# Changing a nanobody against a Spirosoma TonB domain protein

The target is a TonB C-terminal domain-containing protein from Spirosoma.

Target sequence, possibly a single domain: MLYHYSRLTFSQLYNSTMTPSQSNTGAINPVFPGGALALQRFVDQTKQPVSPPASETVFVEFVVNVDGSVSDYTVLKGAGMEADLEAVRIVSIMPEWTPGTIDGEPARFKFVLPIPFKD

Starting nanobody, numbered sequentially rather than by an antibody scheme: QVQLQESGGGLEQPGGSLRLSCATSGVISNFVFLGWYRQAPGKQRELVATFIQRSQTMYADFVEGRFTISRDNAKNTVYLQMNGLRPEDTAVYYCHATEPDRGKITDTDYWGQGTQVTVSS

Predicted complex (target, then binder):
């Protein structure tokens, strides 16, 4: 299967109007159900406390597939073992996304989600 | 329903080795997490090592390179090779697996019954 990889951070997806596909790539990013604010709310509501408390952000890479499913989770930057496992759990239970497209064709997108563990 | 069954625990001398096995009734490539926790008397259960999906592994700091997690997808079995055993490794070791439960708030967790590892002092 051919992949069209475009690496997105939470900030880039959250501010999609600030990083438009008008850079001549023809790419339209995947969309979480309800958009960037719903994604932020999902993370905040789903995240469970970790022990010991982490003070940094976990960066989880994953793929949004052409059917909107999420797979291929990897911790790119950790913040402690319990935080890392919790971040993967959050990503693993995501609902289906609206898939992204390249030149009008559904494509697989690689996405990096920062999940903060402050407090 | 996934069932997990550990084996390979026992009594060992400091510096010795044990290999734990966990046979699963499910296809292990489908798990989000698949690995090992331990619980010593008077302590909370703690992660030892786990796979994240197919290939990324994570080890607790106390492992210090002494343990290696591995698996055999054809046998639906995960292993923990434990070398350089110390008295503080004495605990019940539990196999743990998590399946994704798309569209729900939580994953589904499965636990084995545990296997005792005892390292003499």
């Amino acid at each position: 299967m051919l992949y069209h990889y475009s690496r997105l951070t939470f900030s880039q997806l959250y501010n999609s109007t600030m990083t438009p596909s008008q850079s001549n790539t023809g790419a339209i990013n995947p969309v979480f159900p309800g958009g960037a604010l719903a994604l932020q709310r999902f993370v905040d509501q789903t995240k469970q406390p970790v022990s010991p408390p982490a003070s940094e952000t976990v960066f989880v890479e994953f793929v949004v597939n052409v059917d909107g499913s999420v797979s291929d989770y990897t911790v790119l930057k950790g913040a402690g073992m319990e935080a890392d496992l919790e971040a993967v759990r959050i990503v693993s239970i995501m609902p289906e996304w609206t898939p992204g497209t390249i030149d009008g064709e559904p494509a697989r997108f690689k996405f990096v989600l920062p999940i903060p563990f402050k407090d | 329903q996934v069932q997990l069954q550990e084996s390979g625990g026992g009594l060992e001398q400091p510096g010795g080795s044990l290999r734990l096995s966990c046979a699963t009734s499910g296809v292990i490539s489908n798990f989000v997490f698949l690995g090992w926790y331990r619980q010593a008397p008077g302590k909370q259960r703690e992660l030892v090592a786990t796979f994240i999906q197919r290939s990324q592994t994570m080890y607790a700091d106390f492992v210090e390179g002494r343990f290696t997690i591995s698996r055999d997808n054809a046998k639906n079995t995960v292993y923990l090779q434990m070398n350089g055993l110390r008295p503080e490794d004495t605990a019940v070791y539990y196999c743990h697996a998590t399946e994704p439960d798309r569209g729900k708030i939580t994953d589904t967790d499965y636990w084995g019954q545990g296997t005792q590892v005892t390292v003499s002092s």

All structures and effects on binding described here are computed predictions, not laboratory measurements.

## I to T at position 52

Changing I to T at position 52, in the nanobody's CDR2 loop, makes a poorer predicted binder. I52 rests against target V88, whereas the threonine candidate cannot be placed reliably on the target. Threonine keeps the branched shape but is smaller and more polar, so it probably covers this hydrophobic spot less well. The starting sequence remains the working design.

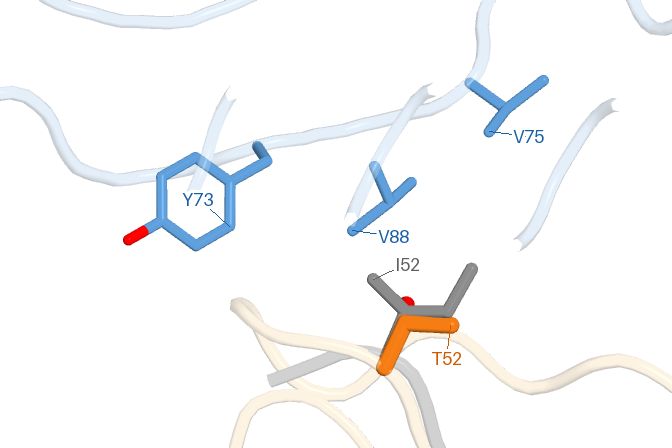
I to T at position 52, overlaid on the earlier pose, with the old side chain gray, the new one orange and target Y73, V75 and V88 blue. Dashes in these pictures mark polar contacts in a single prediction; only those that persist from model to model count as bonds in the text.

## D to S at position 107

With D to S at position 107, in CDR3, computed binding goes up sharply. D107 lies against target R89, while serine only grazes R89 and I93. The new contacts appear elsewhere: binder V32 reaches target Y73, and binder I105 settles against target F42 and P95.

An aspartate beside an arginine looks attractive, but this pair shows no salt bridge. Removing a charge that is costly to shield from water may let the loop sit better. The working design takes on S107.

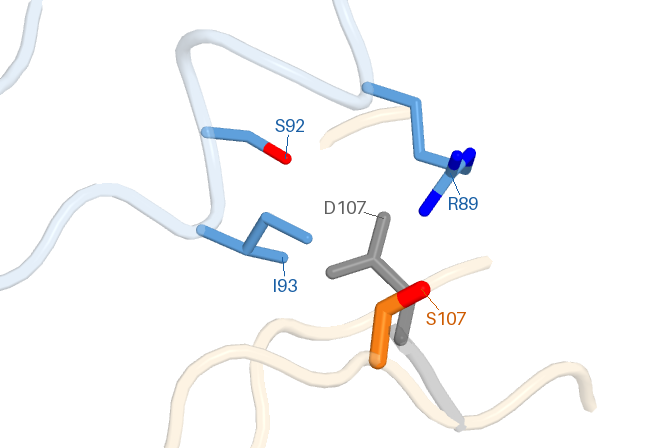
D to S at position 107, beside target R89, S92 and I93.

## M to H at position 58

Predicted binding is about the same after M to H at position 58, in CDR2. Methionine touches target V75, D84 and L85. Histidine keeps V75 and D84 and forms a hydrogen bond to the latter, but gives up L85, and binder I105 loses target P95. The polar gain may simply offset the lost packing. M58 stays.

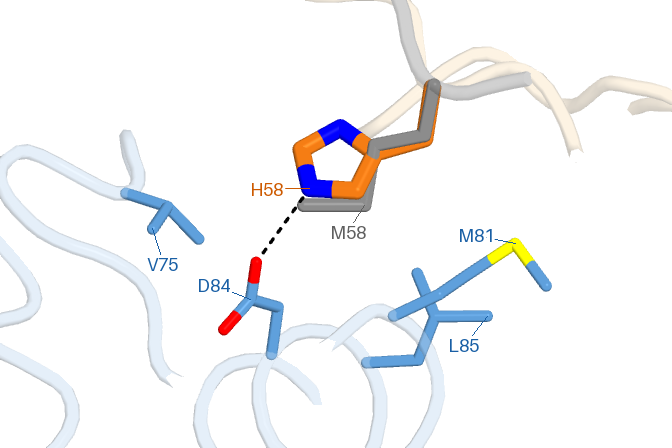
M to H at position 58, with target V75, M81, D84 and L85.

## F to W at position 33

The candidate with F to W at position 33, in CDR1, is a much poorer predicted binder. F33 lies on a target helix, across L85, V88 and R89, and with tryptophan there is no dependable model of the complex. The larger ring system likely does not fit this space, and the working design keeps F33.

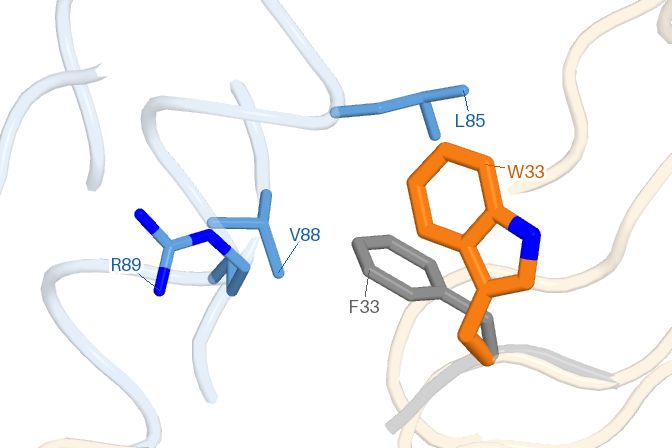
F to W at position 33, superimposed on the earlier pose near target L85, V88 and R89.

## R to L at position 54

Changing R to L at position 54, in CDR2, leaves computed binding essentially level. The salt bridge to target D72 disappears, leucine finds no consistent partner, and binder V32 loses target Y73. The bridge apparently contributes little, as is common when water competes for both charges. The change is not carried forward.

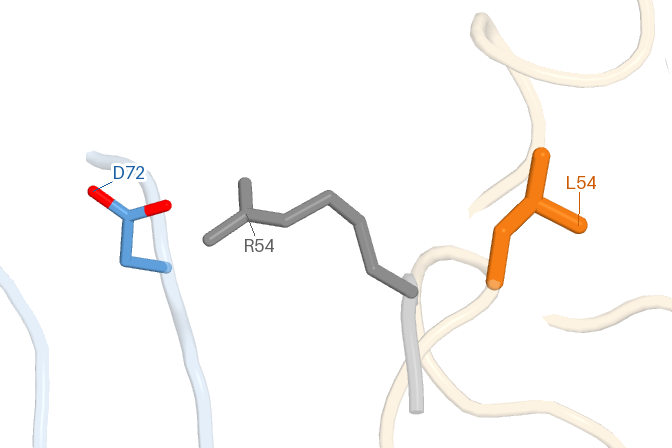
R to L at position 54, shown with target D72.

## I to N at position 52 and I to V at position 105

Computed binding goes down steeply when I to N at position 52 is paired with I to V at position 105. In the working design, I52 contacts target L85 and V88, and I105 contacts target F42 and P95. The candidate has no trustworthy placement.

Asparagine brings a polar amide to one hydrophobic patch, while valine shortens the reach to the other. The earlier threonine result casts suspicion on position 52, but the effects cannot be separated here. Neither change is kept.

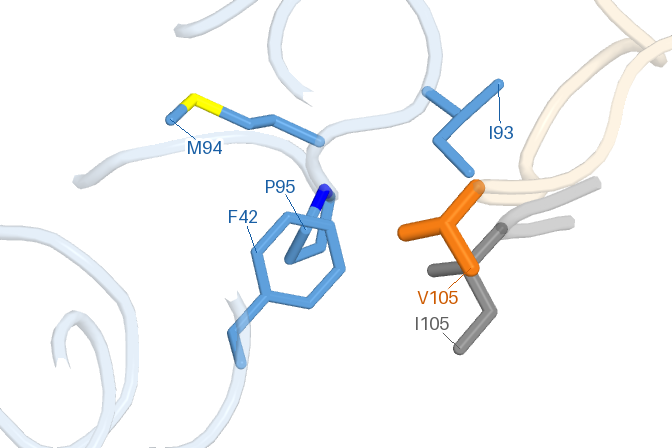
I to V at position 105, laid over the earlier pose with target F42, I93, M94 and P95.

## F to L at position 33 and I to K at position 52

Combining F to L at position 33 with I to K at position 52 gives a far poorer predicted binder. Both original residues lean on target L85 and V88, with F33 also reaching R89, and the candidate's binding mode is uncertain. Losing the flat ring, putting a charge on a nonpolar surface, or both could be responsible. The pair is dropped.

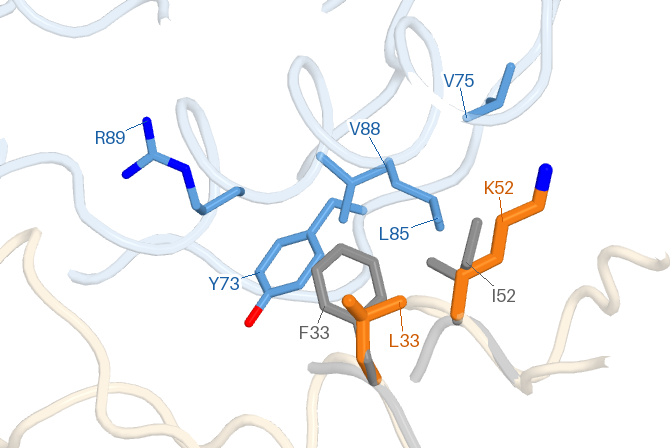
I to K at position 52 and F to L at position 33, overlaid on the earlier pose with target Y73, V75, L85, V88 and R89.

## S to Q at position 107

S to Q at position 107 makes little difference to predicted binding. Serine only brushes target R89 and I93, while glutamine packs against both and hydrogen bonds to target S92. Since a short and a long neutral side chain do about equally well, the earlier gain plausibly comes from removing aspartate. S107 remains.

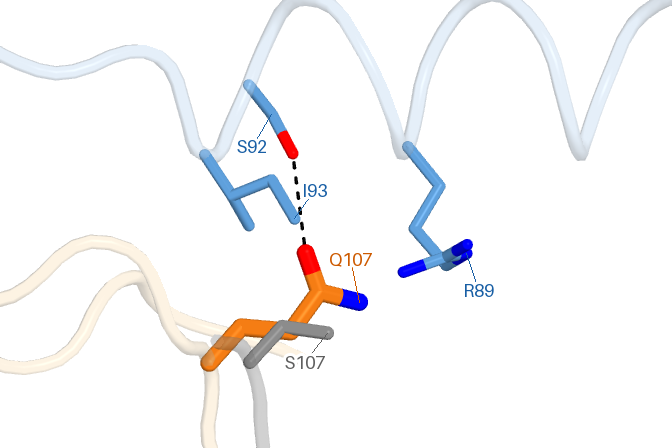
S to Q at position 107, next to target R89, S92 and I93.

## V to F at position 32

After V to F at position 32, in CDR1, computed binding falls a long way. Valine sits against target Y73 and S92, but the phenylalanine candidate yields no convincing arrangement. This spot seems to suit a compact side chain better than an aromatic ring, so V32 is retained.

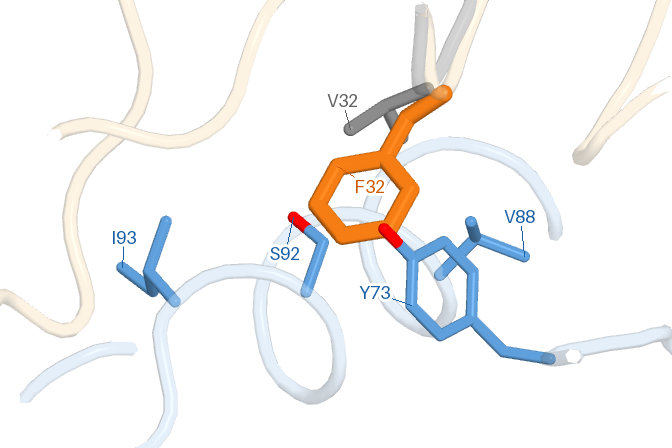
V to F at position 32, placed on the earlier pose among target Y73, V88, S92 and I93.

## S to P at position 107

S to P at position 107 produces a much poorer predicted binder. Serine has only glancing contact with target R89 and I93 to lose, yet with proline the whole complex becomes uncertain. Proline restricts the backbone and removes its amide hydrogen, which may disturb the shape of CDR3. Serine stays in the working design.

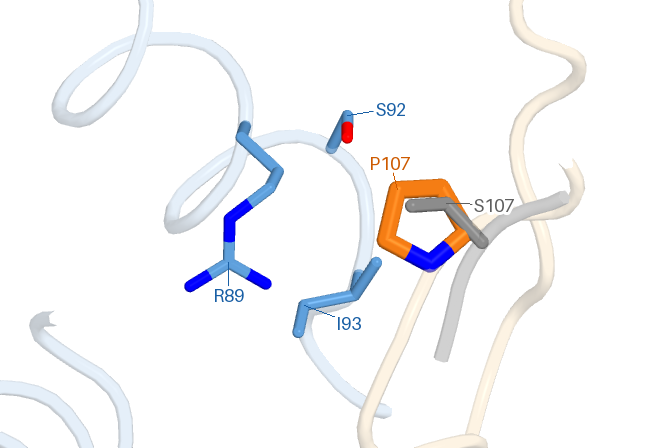
S to P at position 107, with target R89, S92 and I93.

## M to L at position 58 and I to M at position 105

Computed binding goes up with M to L at position 58 and I to M at position 105 together. L58 holds on to target L85 but lacks methionine's contacts with V75 and D84. M105 touches target F42 and P95, just as isoleucine does, and binder Q56 loses target T74.

These contacts do not explain the gain. Either new side chain might match its hydrophobic patch more comfortably, but neither can be credited alone. Both enter the working design.

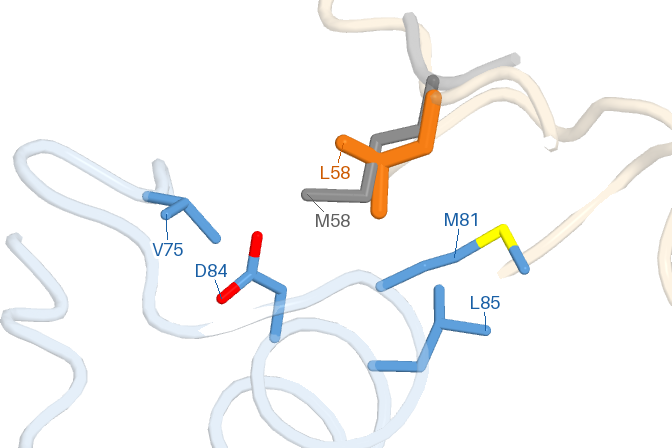
M to L at position 58, near target V75, M81, D84 and L85.

## F to Y at position 33

With F to Y at position 33, the candidate is a far poorer predicted binder. Tyrosine still lies on target L85 and V88 and adds hydrogen bonds to the backbone of L85 and R89, but no longer packs against R89. Binder Q56 shifts its packing from target V75 to T74, while binder L58 and S107 pick up target M81 and R89, respectively.

A helix backbone is largely hydrogen bonded already, so the new bonds may not repay the cost of squeezing in a hydroxyl. Like tryptophan, tyrosine suggests a site closely fitted to phenylalanine, which is kept.

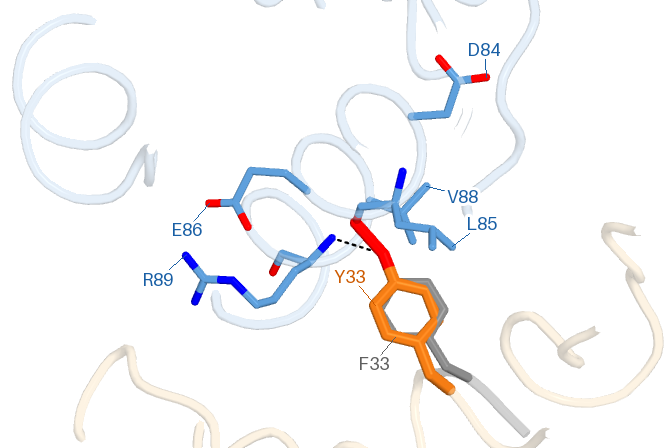
F to Y at position 33, alongside target D84, L85, E86, V88 and R89.

## Y to N at position 59

Computed binding holds steady with Y to N at position 59, in CDR2. Either residue scarcely reaches target M81, which suggests this side chain is peripheral. Binder Q56 regains target T74 without evident benefit. The working design is unchanged.

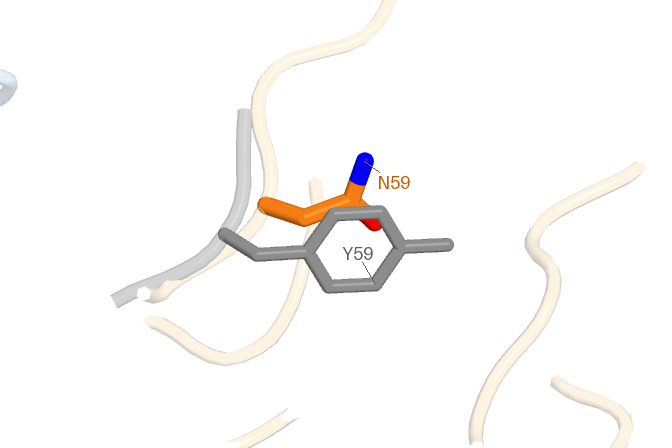
Y to N at position 59, with no target residue near enough to draw.

## M to L at position 105

M to L at position 105 gives a comparable predicted binder. Methionine spans target F42 and P95, whereas leucine touches only P95. The patch appears to tolerate some variety in hydrophobic shape, even without the F42 contact. M105 carries on.

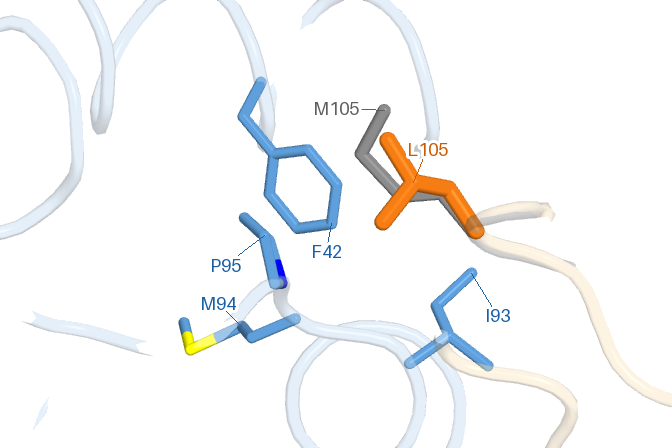
M to L at position 105, with target F42, I93, M94 and P95.

## Q to L at position 56

Computed binding goes down on changing Q to L at position 56, in CDR2. Glutamine packs against V75, in a target strand, and hydrogen bonds to its backbone. Leucine's side chain cannot make that bond and merely skims target Y73.

Binder I52 also trades target V88 for L85, and binder S107 gains packing and a hydrogen bond with target R89. Losing the hold on the strand is the likeliest cause of the decline. Q56 stays.

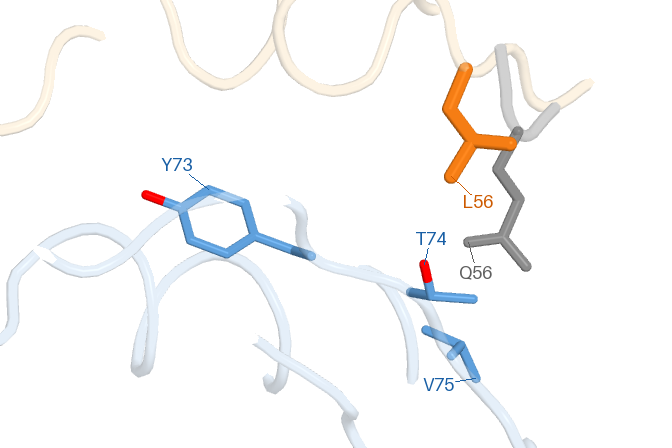
Q to L at position 56, beside target Y73, T74 and V75.

## P to A at position 100

The candidate carrying P to A at position 100, in CDR3, is a better predicted binder. Both residues rest on target S92, and the only added contact is between binder Q56 and target T74. That contact also appears in candidates that do not improve, so a less constrained CDR3 backbone may be the better explanation. A100 joins the working design.

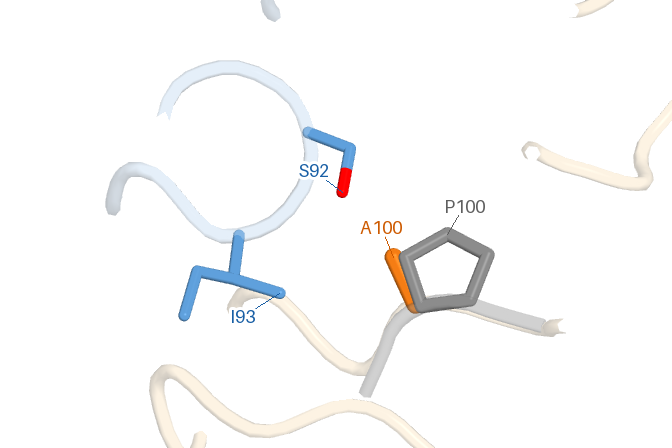
P to A at position 100, near target S92 and I93.

## Q to G at position 53

Q to G at position 53, in CDR2, raises computed binding. Glutamine packs against target Y73 and hydrogen bonds to the backbone of D72 and Y73. Glycine hardly meets Y73, but the neighboring binder residue I52 gains target L85.

Removing the side chain, or freeing the backbone, may let CDR2 seat better on the helix, outweighing the lost bonds. G53 is carried forward.

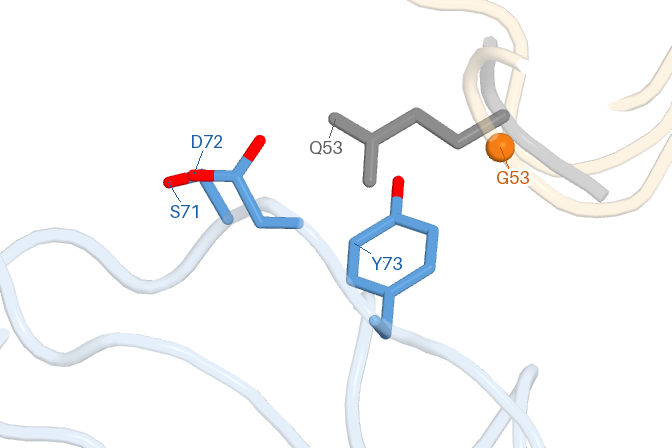
Q to G at position 53, with target S71, D72 and Y73.

## V to Y at position 32 and T to Y at position 106

Together, V to Y at position 32 and T to Y at position 106 make a much poorer predicted binder. Y32 keeps target Y73 and S92 and adds R89, while position 106 stays at the fringe of target I93. Elsewhere, binder I52 loses target L85, binder A100 loses target S92, and binder R102 loses its hydrogen bond to the backbone of target V70.

A ring at position 32 may wedge the surfaces apart, consistent with the phenylalanine result there, though a role for Y106 cannot be excluded. Both changes are discarded.

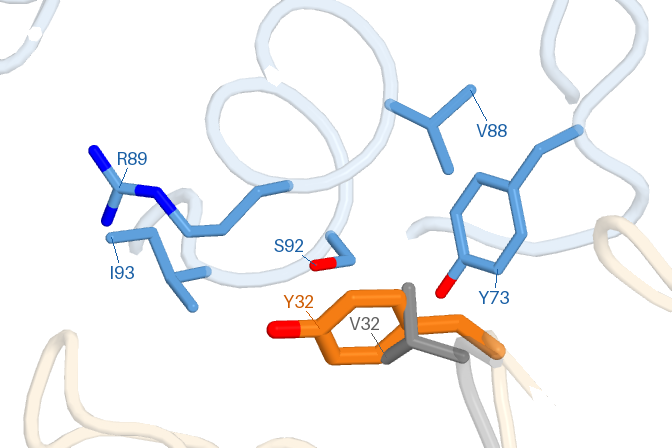
V to Y at position 32, among target Y73, V88, R89, S92 and I93.

## Y to I at position 59

Predicted binding is roughly unchanged by Y to I at position 59. Isoleucine, like tyrosine, makes only marginal contact with target M81. Aromatic, polar and aliphatic residues all fare alike here, so the target probably asks little of this position. Y59 is left in place.

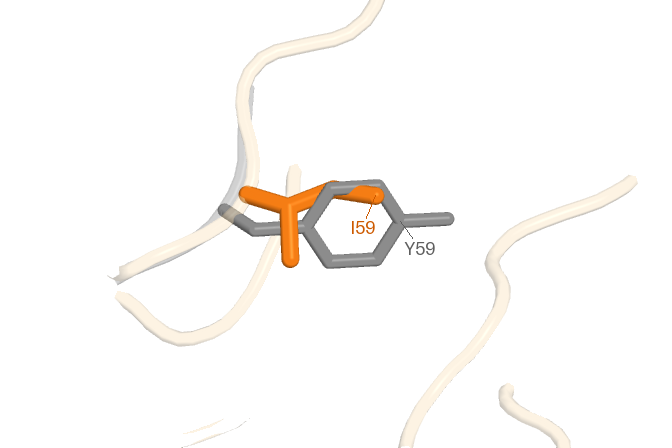
Y to I at position 59, where no target residue lies close enough to be shown.

## The resulting design and what the target favors

The best design overall is the candidate that introduces G53, a far better predicted binder than the start, with a confidently modelled interface. It carries Q to G at position 53, M to L at position 58, P to A at position 100, I to M at position 105 and D to S at position 107.

Final sequence: QVQLQESGGGLEQPGGSLRLSCATSGVISNFVFLGWYRQAPGKQRELVATFIGRSQTLYADFVEGRFTISRDNAKNTVYLQMNGLRPEDTAVYYCHATEADRGKMTSTDYWGQGTQVTVSS

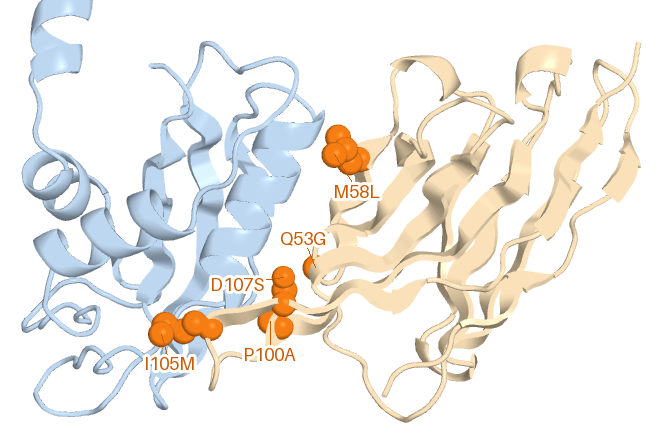
The whole final complex, with the target pale blue, the binder pale orange and side chains that differ from the start as orange spheres.

The predictions favor a closely fitted hydrophobic center. Binder F33 and I52 cover L85 and V88 on the target helix, while binder L58 and framework L47 extend the cover to target M81. A compact V32 fits against target Y73 and S92, and methionine or leucine at binder position 105 suits the patch around target P95.

Hydrogen bonds to the target backbone flank this center. Binder Q56 bonds to target V75 and appears worth preserving. Binder R102 bonds to target V70 and S92, though no candidate tests its importance. In the binder's loops, the predictions prefer glycine to glutamine at 53, alanine to proline at 100, and a neutral polar residue at 107. Positions 54 and 59 tolerate the replacements tried.

The predictions argue against aromatic rings at binder position 32, anything larger than phenylalanine at 33, polar or charged residues at 52, leucine at 56, and aspartate or proline at 107. On this target, they favor keeping the hydrophobic center well seated over adding hydrogen bonds around it.